User: The target is an RNA polymerase sigma-70 region 4 domain-containing protein from Poribacteria bacterium.

Target sequence: MTDSTTTRLAEADETMAHVKQAVAELSPKQKQVFILRYYQDLALREIGEVMGLQIGTIKSHLFNALRNLRQLLADYVQI

Starting nanobody, numbered sequentially: QVQLQESGGGTVQPGGSLKLSCSAAPEIVGEIPVMGWFRQAPGQEREFVAGITWSDGSTYYADSVKGRFTISRDNAMNAVYLQMNSVKAEDTAVYYCAAAILPLRVRRASAYYYWGQGTQVTVSS

In silico complex, binder last:
Amino acid sequence: MTDSTTTRLAEADETMAHVKQAVAELSPKQKQVFILRYYQDLALREIGEVMGLQIGTIKSHLFNALRNLRQLLADYVQI
Amino acid sequence: QVQLQESGGGTVQPGGSLKLSCSAAPEIVGEIPVMGWFRQAPGQEREFVAGITWSDGSTYYADSVKGRFTISRDNAMNAVYLQMNSVKAEDTAVYYCAAAILPLRVRRASAYYYWGQGTQVTVSS
């Protein structure tokens, strides 16, 4: 028997493996924007400064990255 | 272009109640599996308050508001509500409605793509 903590940890590990695979399929700019926003918590303006891109371009890359990841992860991340 | 709009903020006495509303623009409703509320007091970072899944209505709360706040939704109106009961001075903040496109790490502000402009809640005697 797995308790709820063990079950949640196993599900989290599987989900993170699928997230890693899905992120690898993003275009280079989509991947970089997603990582900076999602894992490093940079504000969109800060991401623009780091990447040398305007805020509108950063938002477009982020939107597309999130849409693509949701499609790729549809079976694993819906709540 | 407003895609999330909060309402219902104001001044309330300690121990009182207040209900916040957030409406999502029709063009984003099919793209947001999770909506939530965050708050920010002066000099503080935005903190998660409550979240709700669009599909089945499952709810999540910060420990600081459990038992006092209730998040709910109205699928027909594309709206989410935050019922605030037994409010305390520490609840004073700007409250933001937010929506996530990708429902991962939904207790973190960085998970949310859409944000409202915020509504002020002030708890004072």
């Amino acid at each position: 028997m797995t308790d709820s903590t063990t079950t949640r940890l196993a599900e989290a590990d599987e989900t993170m493996a699928h997230v890693k695979q899905a992120v690898a399929e993003l275009s280079p700019k989509q991947k970089q924007v997603f990582i900076l926003r999602y894992y490093q918590d940079l504000a969109l303006r800060e991401i623009g400064e780091v990447m040398g891109l305007q805020i509108g371009t950063i938002k477009s890359h982020l939107f597309n990255a999130l849409r693509n990841l949701r499609q790729l992860l549809a079976d694993y991340v819906q709540i | 272009q407003v895609q999330l709009q909060e309402s219902g903020g104001g001044t309330v006495q300690p121990g009182g109640s207040l209900k916040l509303s957030c409406s999502a623009a029709p063009e984003i409703v099919g793209e947001i599996p999770v909506m939530g509320w965050f708050r920010q007091a002066p000099g503080q970072e935005r903190e998660f308050v409550a979240g709700i899944t669009w599909s089945d209505g499952s709810t999540y709360y910060a420990d600081s508001v459990k038992g006092r706040f209730t998040i709910s939704r109205d699928n027909a109106m594309n709206a989410v509500y935050l019922q605030m009961n037994s409010v305390k001075a520490e609840d004073t903040a700007v409250y933001y409605c937010a929506a996530a496109i990708l429902p991962l790490r939904v207790r973190r502000a960085s998970a949310y793509y859409y944000w409202g402009q915020g509504t002020q809640v002030t708890v004072s005697s």

Reply: All structures and binding changes here are computed, and none is confirmed by measurement.

User: The first mutant changes the nanobody's proline 33 to alanine and proline 103 to leucine. Pro33, in CDR1, rests on target Arg70, and Pro103, in CDR3, on target Val77 and Ile79. Do these edits weaken binding?

Reply: No, predicted binding looks unaffected, so the starting design remains the parent sequence. Leu103 keeps both hydrophobic partners, while Ala33 only grazes Arg70. Nanobody Ala111 gains a backbone hydrogen bond to target Tyr38 as Leu104 loses one, so gains and losses may cancel.

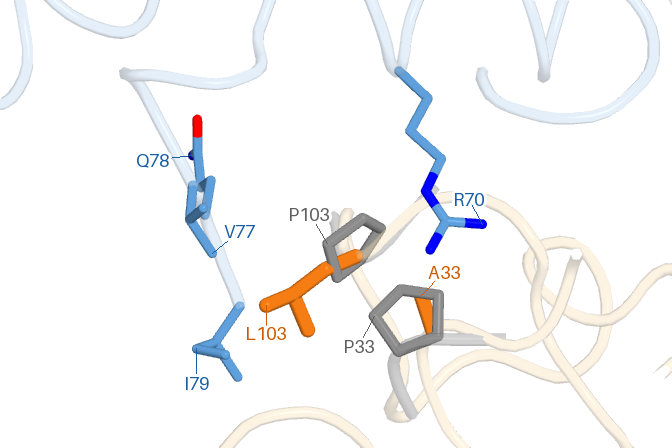
Proline 33 to alanine and proline 103 to leucine near target Arg70, Val77 and Ile79, with old side chains gray, new ones orange and target residues blue. Only one of the repeated predictions is pictured each time, with dashes for its possible hydrogen bonds; the text goes by what most predictions agree on, which may be fewer bonds.

User: Is arginine 108 to glutamate with serine 110 to threonine favorable? In CDR3, Arg108 brushes target Asp41, while Ser110 hydrogen-bonds to it and touches target Arg37.

Reply: No, it is predicted to be strongly unfavorable, with no reliable bound pose. Glutamate may repel Asp41, and threonine's extra methyl may crowd the site, but their effects can't be separated.

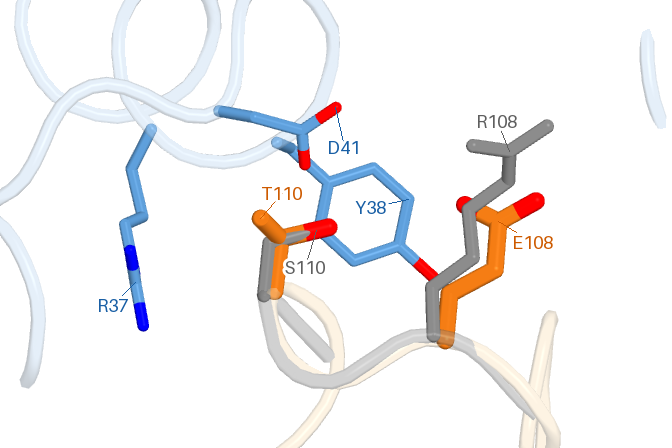
Arginine 108 to glutamate and serine 110 to threonine, overlaid on the parent pose by target Arg37, Tyr38 and Asp41.

User: In which direction do leucine 102 to glutamine and tyrosine 113 to arginine push binding? Leu102 contacts target Phe34, Leu66, Leu69 and Arg70. Tyr113, also in CDR3, covers target Leu62, Phe63 and Leu66 and hydrogen-bonds to Lys59's backbone.

Reply: Sharply downward in the prediction, leaving no dependable pose. Both edits put polar groups against largely hydrophobic helical surface, which probably repays little of the cost of shedding their water.

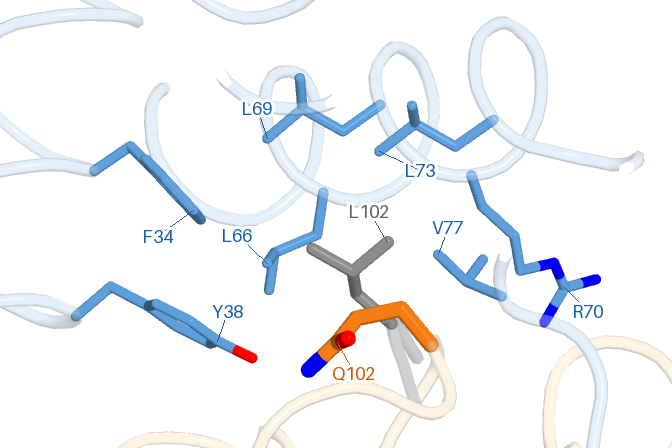
Leucine 102 to glutamine, overlaid on the parent pose among target Phe34, Leu66, Leu69 and Arg70.

User: Is proline 103 to leucine with serine 110 to glycine an improvement? Pro103 lies against target Val77 and Ile79, and Ser110 against target Arg37 and Asp41.

Reply: No, it's a large predicted step backward, and the pose is uncertain. Leu103 is tolerated in the first mutant, so suspicion falls on glycine, which removes the hydroxyl facing Asp41 and may loosen the loop.

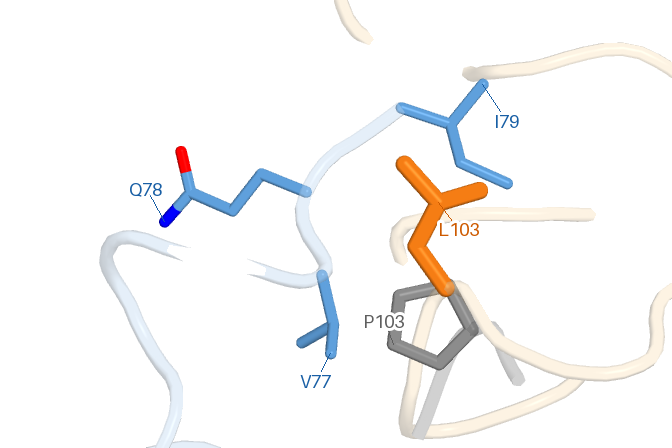
Proline 103 to leucine, overlaid on the parent pose beside target Val77, Gln78 and Ile79.

User: Do leucine 104 to tyrosine and tyrosine 112 to phenylalanine weaken binding? Leu104 touches target Tyr38 and Val77, with a backbone hydrogen bond to Tyr38. Tyr112 skims target Arg37.

Reply: No, they strengthen predicted binding, and this becomes the parent sequence. Tyr104 keeps the Tyr38 contacts and trades Val77 for target Thr15 and Val19, while nanobody Arg105 picks up target Tyr39. Phe112 has no lasting contact. The longer reach of the ring at 104 is a plausible explanation, though neither edit is isolated.

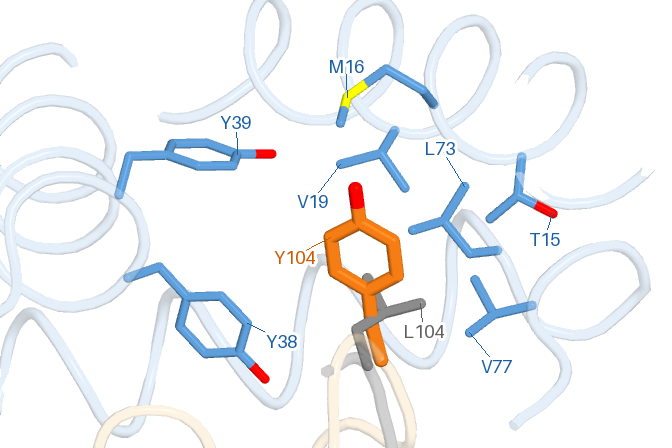
Leucine 104 to tyrosine among target Thr15, Val19, Tyr38 and Val77.

User: Is tyrosine 113 to phenylalanine with tyrosine 114 to lysine favorable? Tyr113 sits on target Leu62, Phe63 and Leu66, and Tyr114 just reaches Phe63.

Reply: No, the prediction is very unfavorable, with no settled pose. Position 113 loses only a hydroxyl, whereas 114 swaps a ring for a charge, which might disturb the base of CDR3. The pair alone can't assign blame.

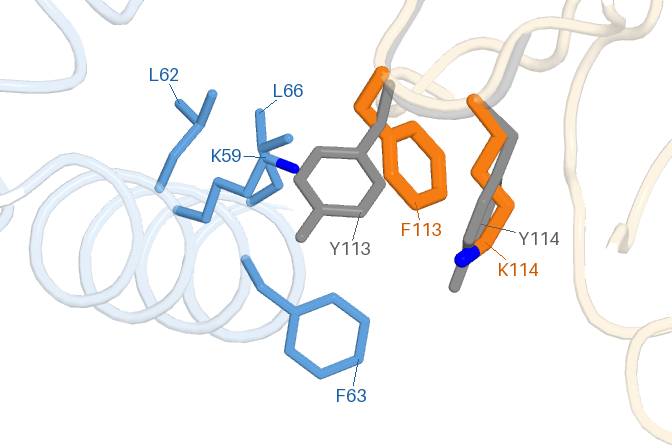
Tyrosine 113 to phenylalanine and tyrosine 114 to lysine, overlaid on the parent pose by target Leu62, Phe63 and Leu66.

User: Which way does tyrosine 113 to leucine, alone on that same patch, push binding?

Reply: Steeply downward, as modelled. Leu113 keeps target Leu62 and Phe63 but misses Leu66. The nanobody's Glu31 also loses its salt bridge to target Arg70, and Ile101 its backbone hydrogen bond there. Hydrophobicity alone seems insufficient, and a broad ring may be needed to span the patch.

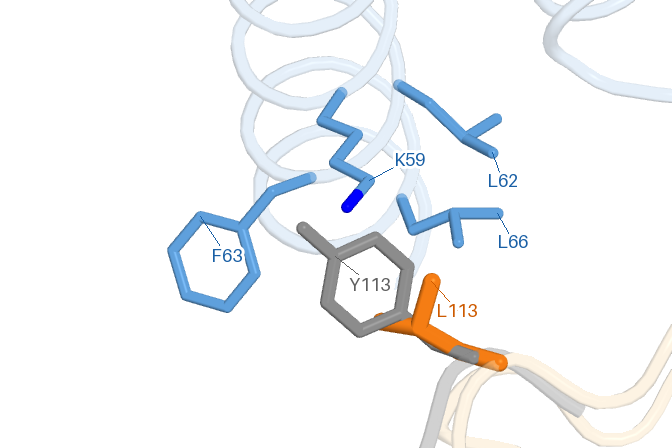
Tyrosine 113 to leucine beside target Lys59, Leu62, Phe63 and Leu66.

User: Does leucine 102 to isoleucine improve on the parent sequence? Leu102 touches target Phe34, Leu66, Leu69 and Arg70, with a backbone hydrogen bond to Tyr38.

Reply: No, it's predicted to be on par, and isn't kept. Ile102 retains those four partners and packs against Tyr38 instead of hydrogen-bonding, while nanobody Ile101 loses its hold on target Arg67 and Arg70. The pocket apparently accepts either branched hydrocarbon.

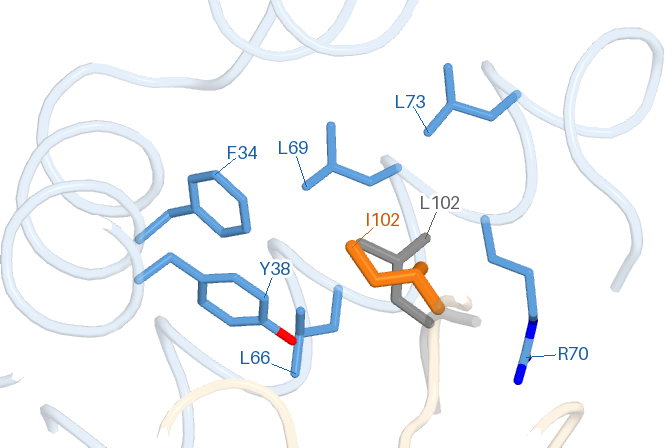
Leucine 102 to isoleucine among target Phe34, Tyr38, Leu66, Leu69 and Arg70.

User: Do alanine 109 to valine and tyrosine 113 to isoleucine weaken binding? Ala109 lightly touches target Arg37, and Tyr113 covers target Leu62, Phe63 and Leu66.

Reply: Yes, greatly, and the prediction finds no convincing pose. Losing the ring at 113 could be enough, as with leucine, though valine may contribute.

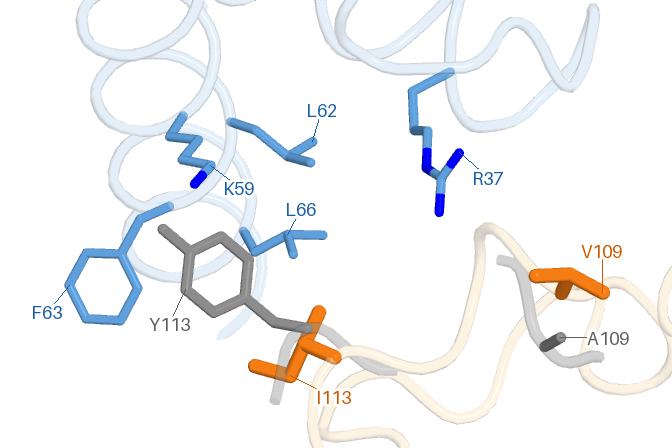
Alanine 109 to valine and tyrosine 113 to isoleucine near target Arg37, Leu62, Phe63 and Leu66.

User: Is proline 33 to glutamate with tyrosine 104 to glycine favorable? Pro33 now only grazes target Arg70, while Tyr104 contacts target Thr15, Val19 and Tyr38.

Reply: No, it is computed to be highly unfavorable, without a trustworthy pose. Glycine removes all side-chain packing at 104, probably outweighing any attraction between glutamate and Arg70.

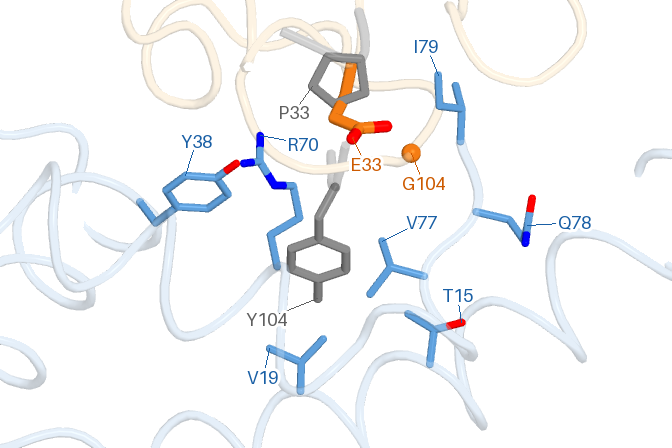
Proline 33 to glutamate and tyrosine 104 to glycine, overlaid on the parent pose near target Val19, Tyr38 and Arg70.

User: Where do tyrosine 104 to arginine and serine 110 to glycine push binding? Tyr104 occupies the target's Val19 and Tyr38 site, and Ser110 hydrogen-bonds to target Asp41.

Reply: Far downward in the prediction, with the pose unresolved. Arginine brings charge to a mostly nonpolar site, and glycine gives up the hydroxyl. Either could be responsible.

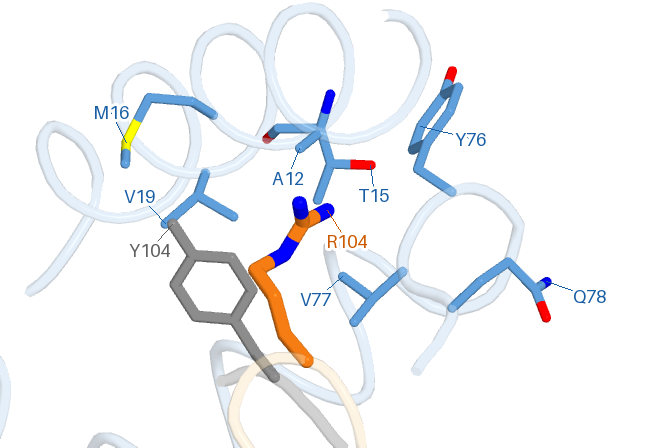
Tyrosine 104 to arginine, overlaid on the parent pose near target Thr15, Met16, Val19 and Val77.

User: Is tyrosine 60 to phenylalanine an improvement? This CDR2 residue has no consistent target contact.

Reply: No, predicted binding is level, and the parent sequence stands. Phe60 also stays off the interface, which probably makes the hydroxyl dispensable, although nanobody Tyr104 adds a contact with target Met16.

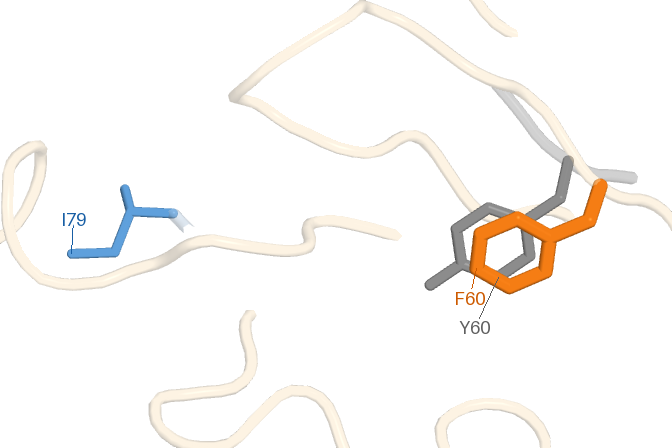
Tyrosine 60 to phenylalanine, shown with target Ile79.

User: Does tyrosine 104 to methionine, facing target Thr15, Val19 and Tyr38, weaken binding?

Reply: Yes, predicted binding falls sharply, and no clear pose emerges. This single edit shows that 104 matters. Since the starting leucine does support a pose, shape may count here: methionine is hydrophobic, but slender and flexible.

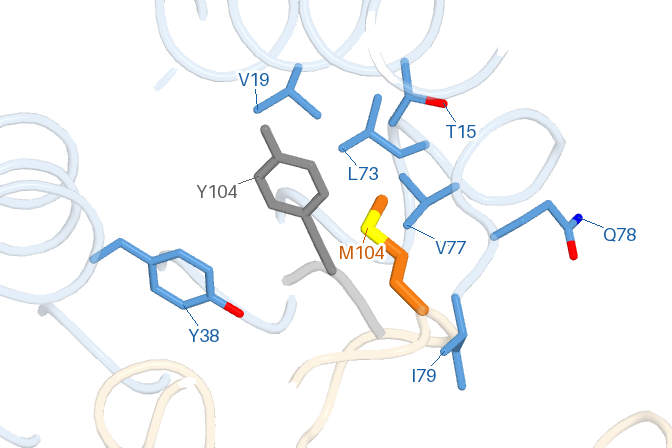
Tyrosine 104 to methionine, overlaid on the parent pose by target Thr15, Val19 and Tyr38.

User: Is isoleucine 101 to tyrosine with arginine 105 to histidine favorable? Ile101 contacts target Phe63, Leu66 and Arg67, and its backbone hydrogen-bonds to Arg70. Arg105 lies along target Tyr38 and Tyr39.

Reply: No, it is expected to be markedly unfavorable, with no firm pose. Tyrosine may be too bulky against the helix, or histidine too short to follow the two target rings.

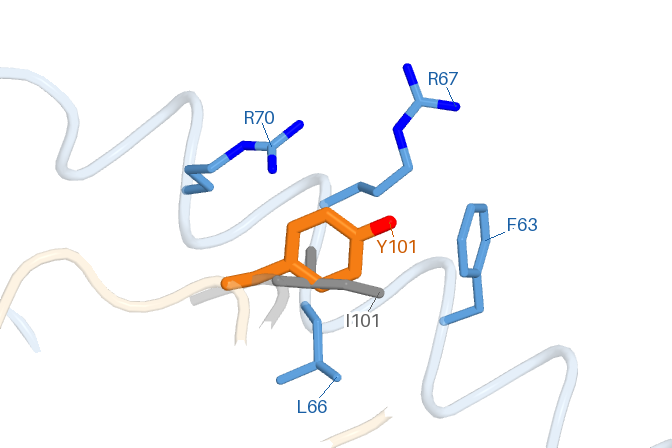
Isoleucine 101 to tyrosine, overlaid on the parent pose against target Phe63, Leu66, Arg67 and Arg70.

User: In which direction do proline 103 to serine and tyrosine 104 to histidine push binding? Pro103 touches target Val77 and Ile79, and Tyr104 target Thr15, Val19 and Tyr38.

Reply: Well downward, by prediction, with no credible pose. Both replacements are more polar, so the loop probably loses hydrophobic packing, and serine also frees a backbone that proline restrains.

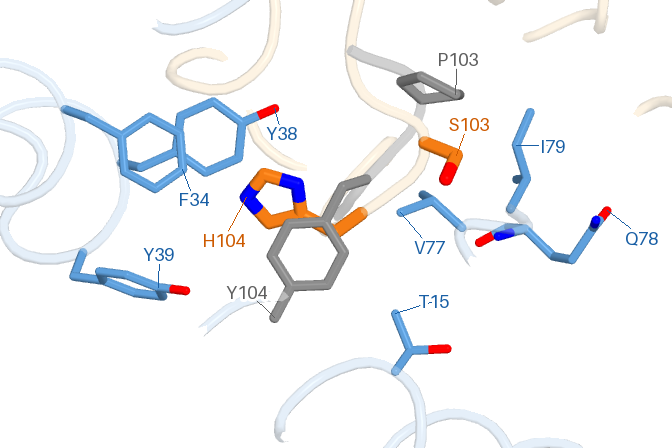
Proline 103 to serine and tyrosine 104 to histidine, overlaid on the parent pose near target Thr15, Tyr38, Val77 and Ile79.

User: Is alanine 111 to phenylalanine an improvement? Ala111 nestles against target Tyr38.

Reply: No, it's a major predicted setback, and the pose is in doubt. A spot that fits a methyl group likely has no room for a ring.

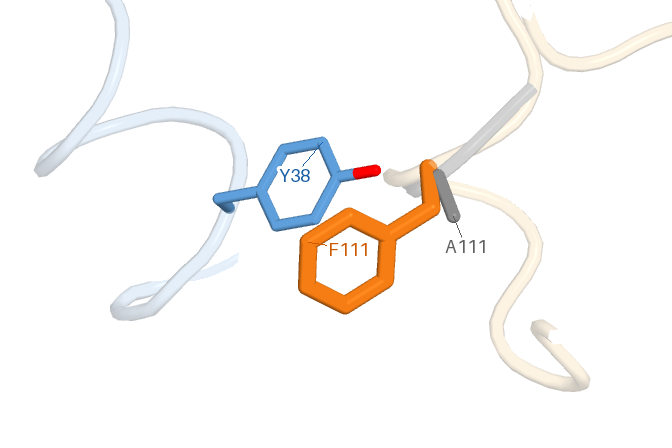
Alanine 111 to phenylalanine, overlaid on the parent pose beside target Tyr38.

User: Does proline 33 to alanine alone weaken binding? Pro33 has just a glancing contact with target Arg70.

Reply: No, predicted binding strengthens, making this the parent sequence. Ala33 hardly touches Arg70 either. Nanobody Glu31 gains target Phe63 but loses its Arg70 salt bridge, and Ile101 loses target Arg67. These contacts don't explain the gain, though removing proline might let CDR1 settle differently.

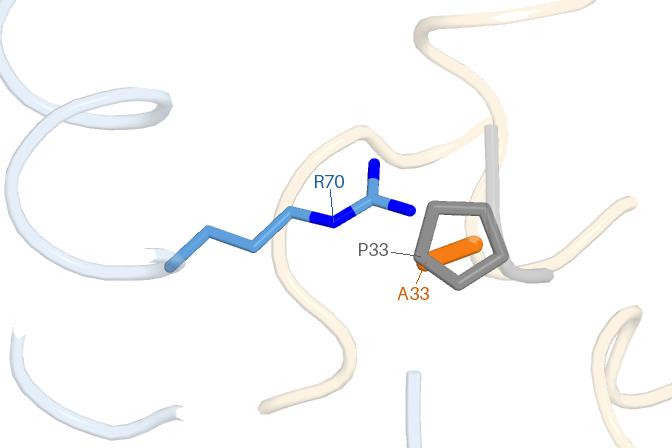
Proline 33 to alanine beside target Arg70.

User: Is leucine 102 to isoleucine with tyrosine 113 to phenylalanine favorable? Leu102 meets target Phe34, Leu66, Leu69 and Arg70. Tyr113 covers target Leu62, Phe63 and Leu66 and hydrogen-bonds to Lys59's backbone.

Reply: Yes, the prediction is favorable, and both edits enter the parent sequence. Ile102 exchanges Phe34 for Tyr38. Phe113 keeps the hydrophobic patch and packs against Lys59, suggesting the ring matters more than the hydroxyl. Isoleucine alone is neutral in an earlier parent, so the gain could come from phenylalanine or the combination. The earlier loss with Phe113 now points toward Lys114.

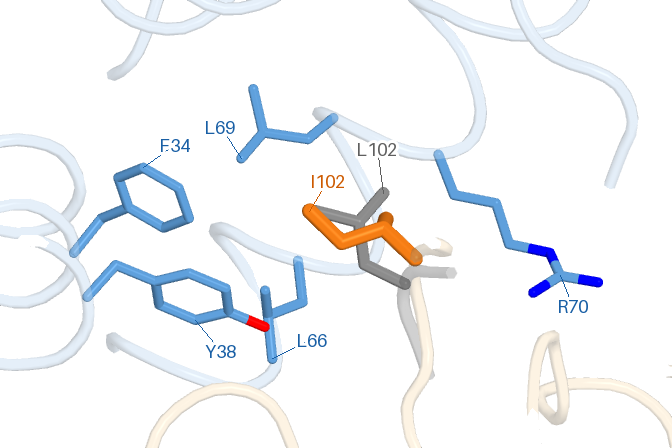
Leucine 102 to isoleucine near target Phe34, Tyr38, Leu66, Leu69 and Arg70.

User: Which way do aspartate 56 to glutamate and isoleucine 101 to serine push binding? Asp56, in CDR2, brushes target Gln78. Ile101 rests on target Phe63 and Leu66, with a backbone hydrogen bond to Arg70.

Reply: Strongly downward, as computed. Glu56 now packs against Gln78, and Ser101 keeps the backbone bond but loses both hydrophobic partners, the likelier cause. Nanobody Glu31 also lets go of target Arg70, and Phe113 of Lys59.

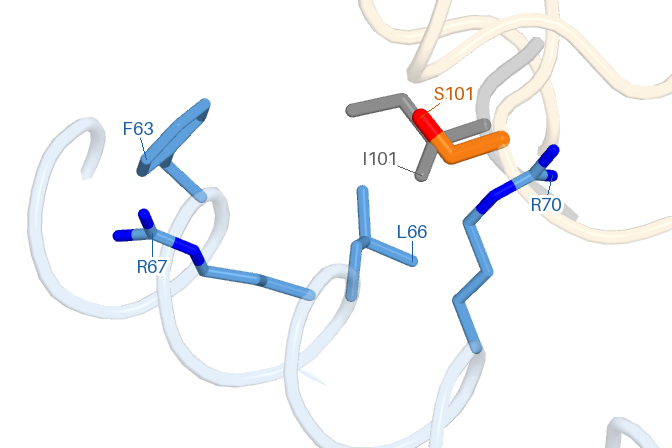
Isoleucine 101 to serine beside target Phe63, Leu66, Arg67 and Arg70.

User: Which design is best overall, and what does this target want?

Reply: The best carries proline 33 to alanine, leucine 102 to isoleucine, leucine 104 to tyrosine, tyrosine 112 to phenylalanine and tyrosine 113 to phenylalanine. It is predicted to bind far better than the start, with a confidently modelled interface.

Final sequence: QVQLQESGGGTVQPGGSLKLSCSAAPEIVGEIAVMGWFRQAPGQEREFVAGITWSDGSTYYADSVKGRFTISRDNAMNAVYLQMNSVKAEDTAVYYCAAAIIPYRVRRASAFFYWGQGTQVTVSS

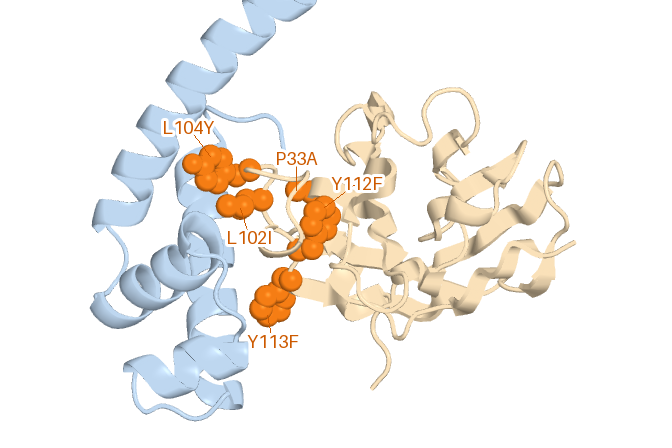
The final complex, with the target pale blue, the nanobody pale orange and side chains that differ from the start as orange spheres.

The predictions favor a CDR3 that lays well-fitted hydrophobic side chains on the target's helices. That means isoleucine at 101 against target Phe63 and Leu66, isoleucine or leucine at 102 against Leu66 and Leu69, and an aromatic ring at 113 over Leu62, Phe63 and Leu66. Nanobody Pro103 covers target Val77 and Ile79, and Tyr104 ends up among target Val19, Phe34, Tyr38 and Tyr39, hydrogen-bonding to the last.

Around this core, they favor keeping the nanobody's Arg105 by target Tyr38 and Tyr39, Arg108 and Ser110 for a salt bridge and hydrogen bond to target Asp41, and a small residue at 111. Alanine suits position 33.

The clearest things to avoid, each from a single edit, are methionine at 104, leucine at 113 and phenylalanine at 111. Paired edits also argue, less directly, against small polar or charged side chains in the hydrophobic core, tyrosine at 101, glycine at 104 or 110, glutamate at 108 and lysine at 114.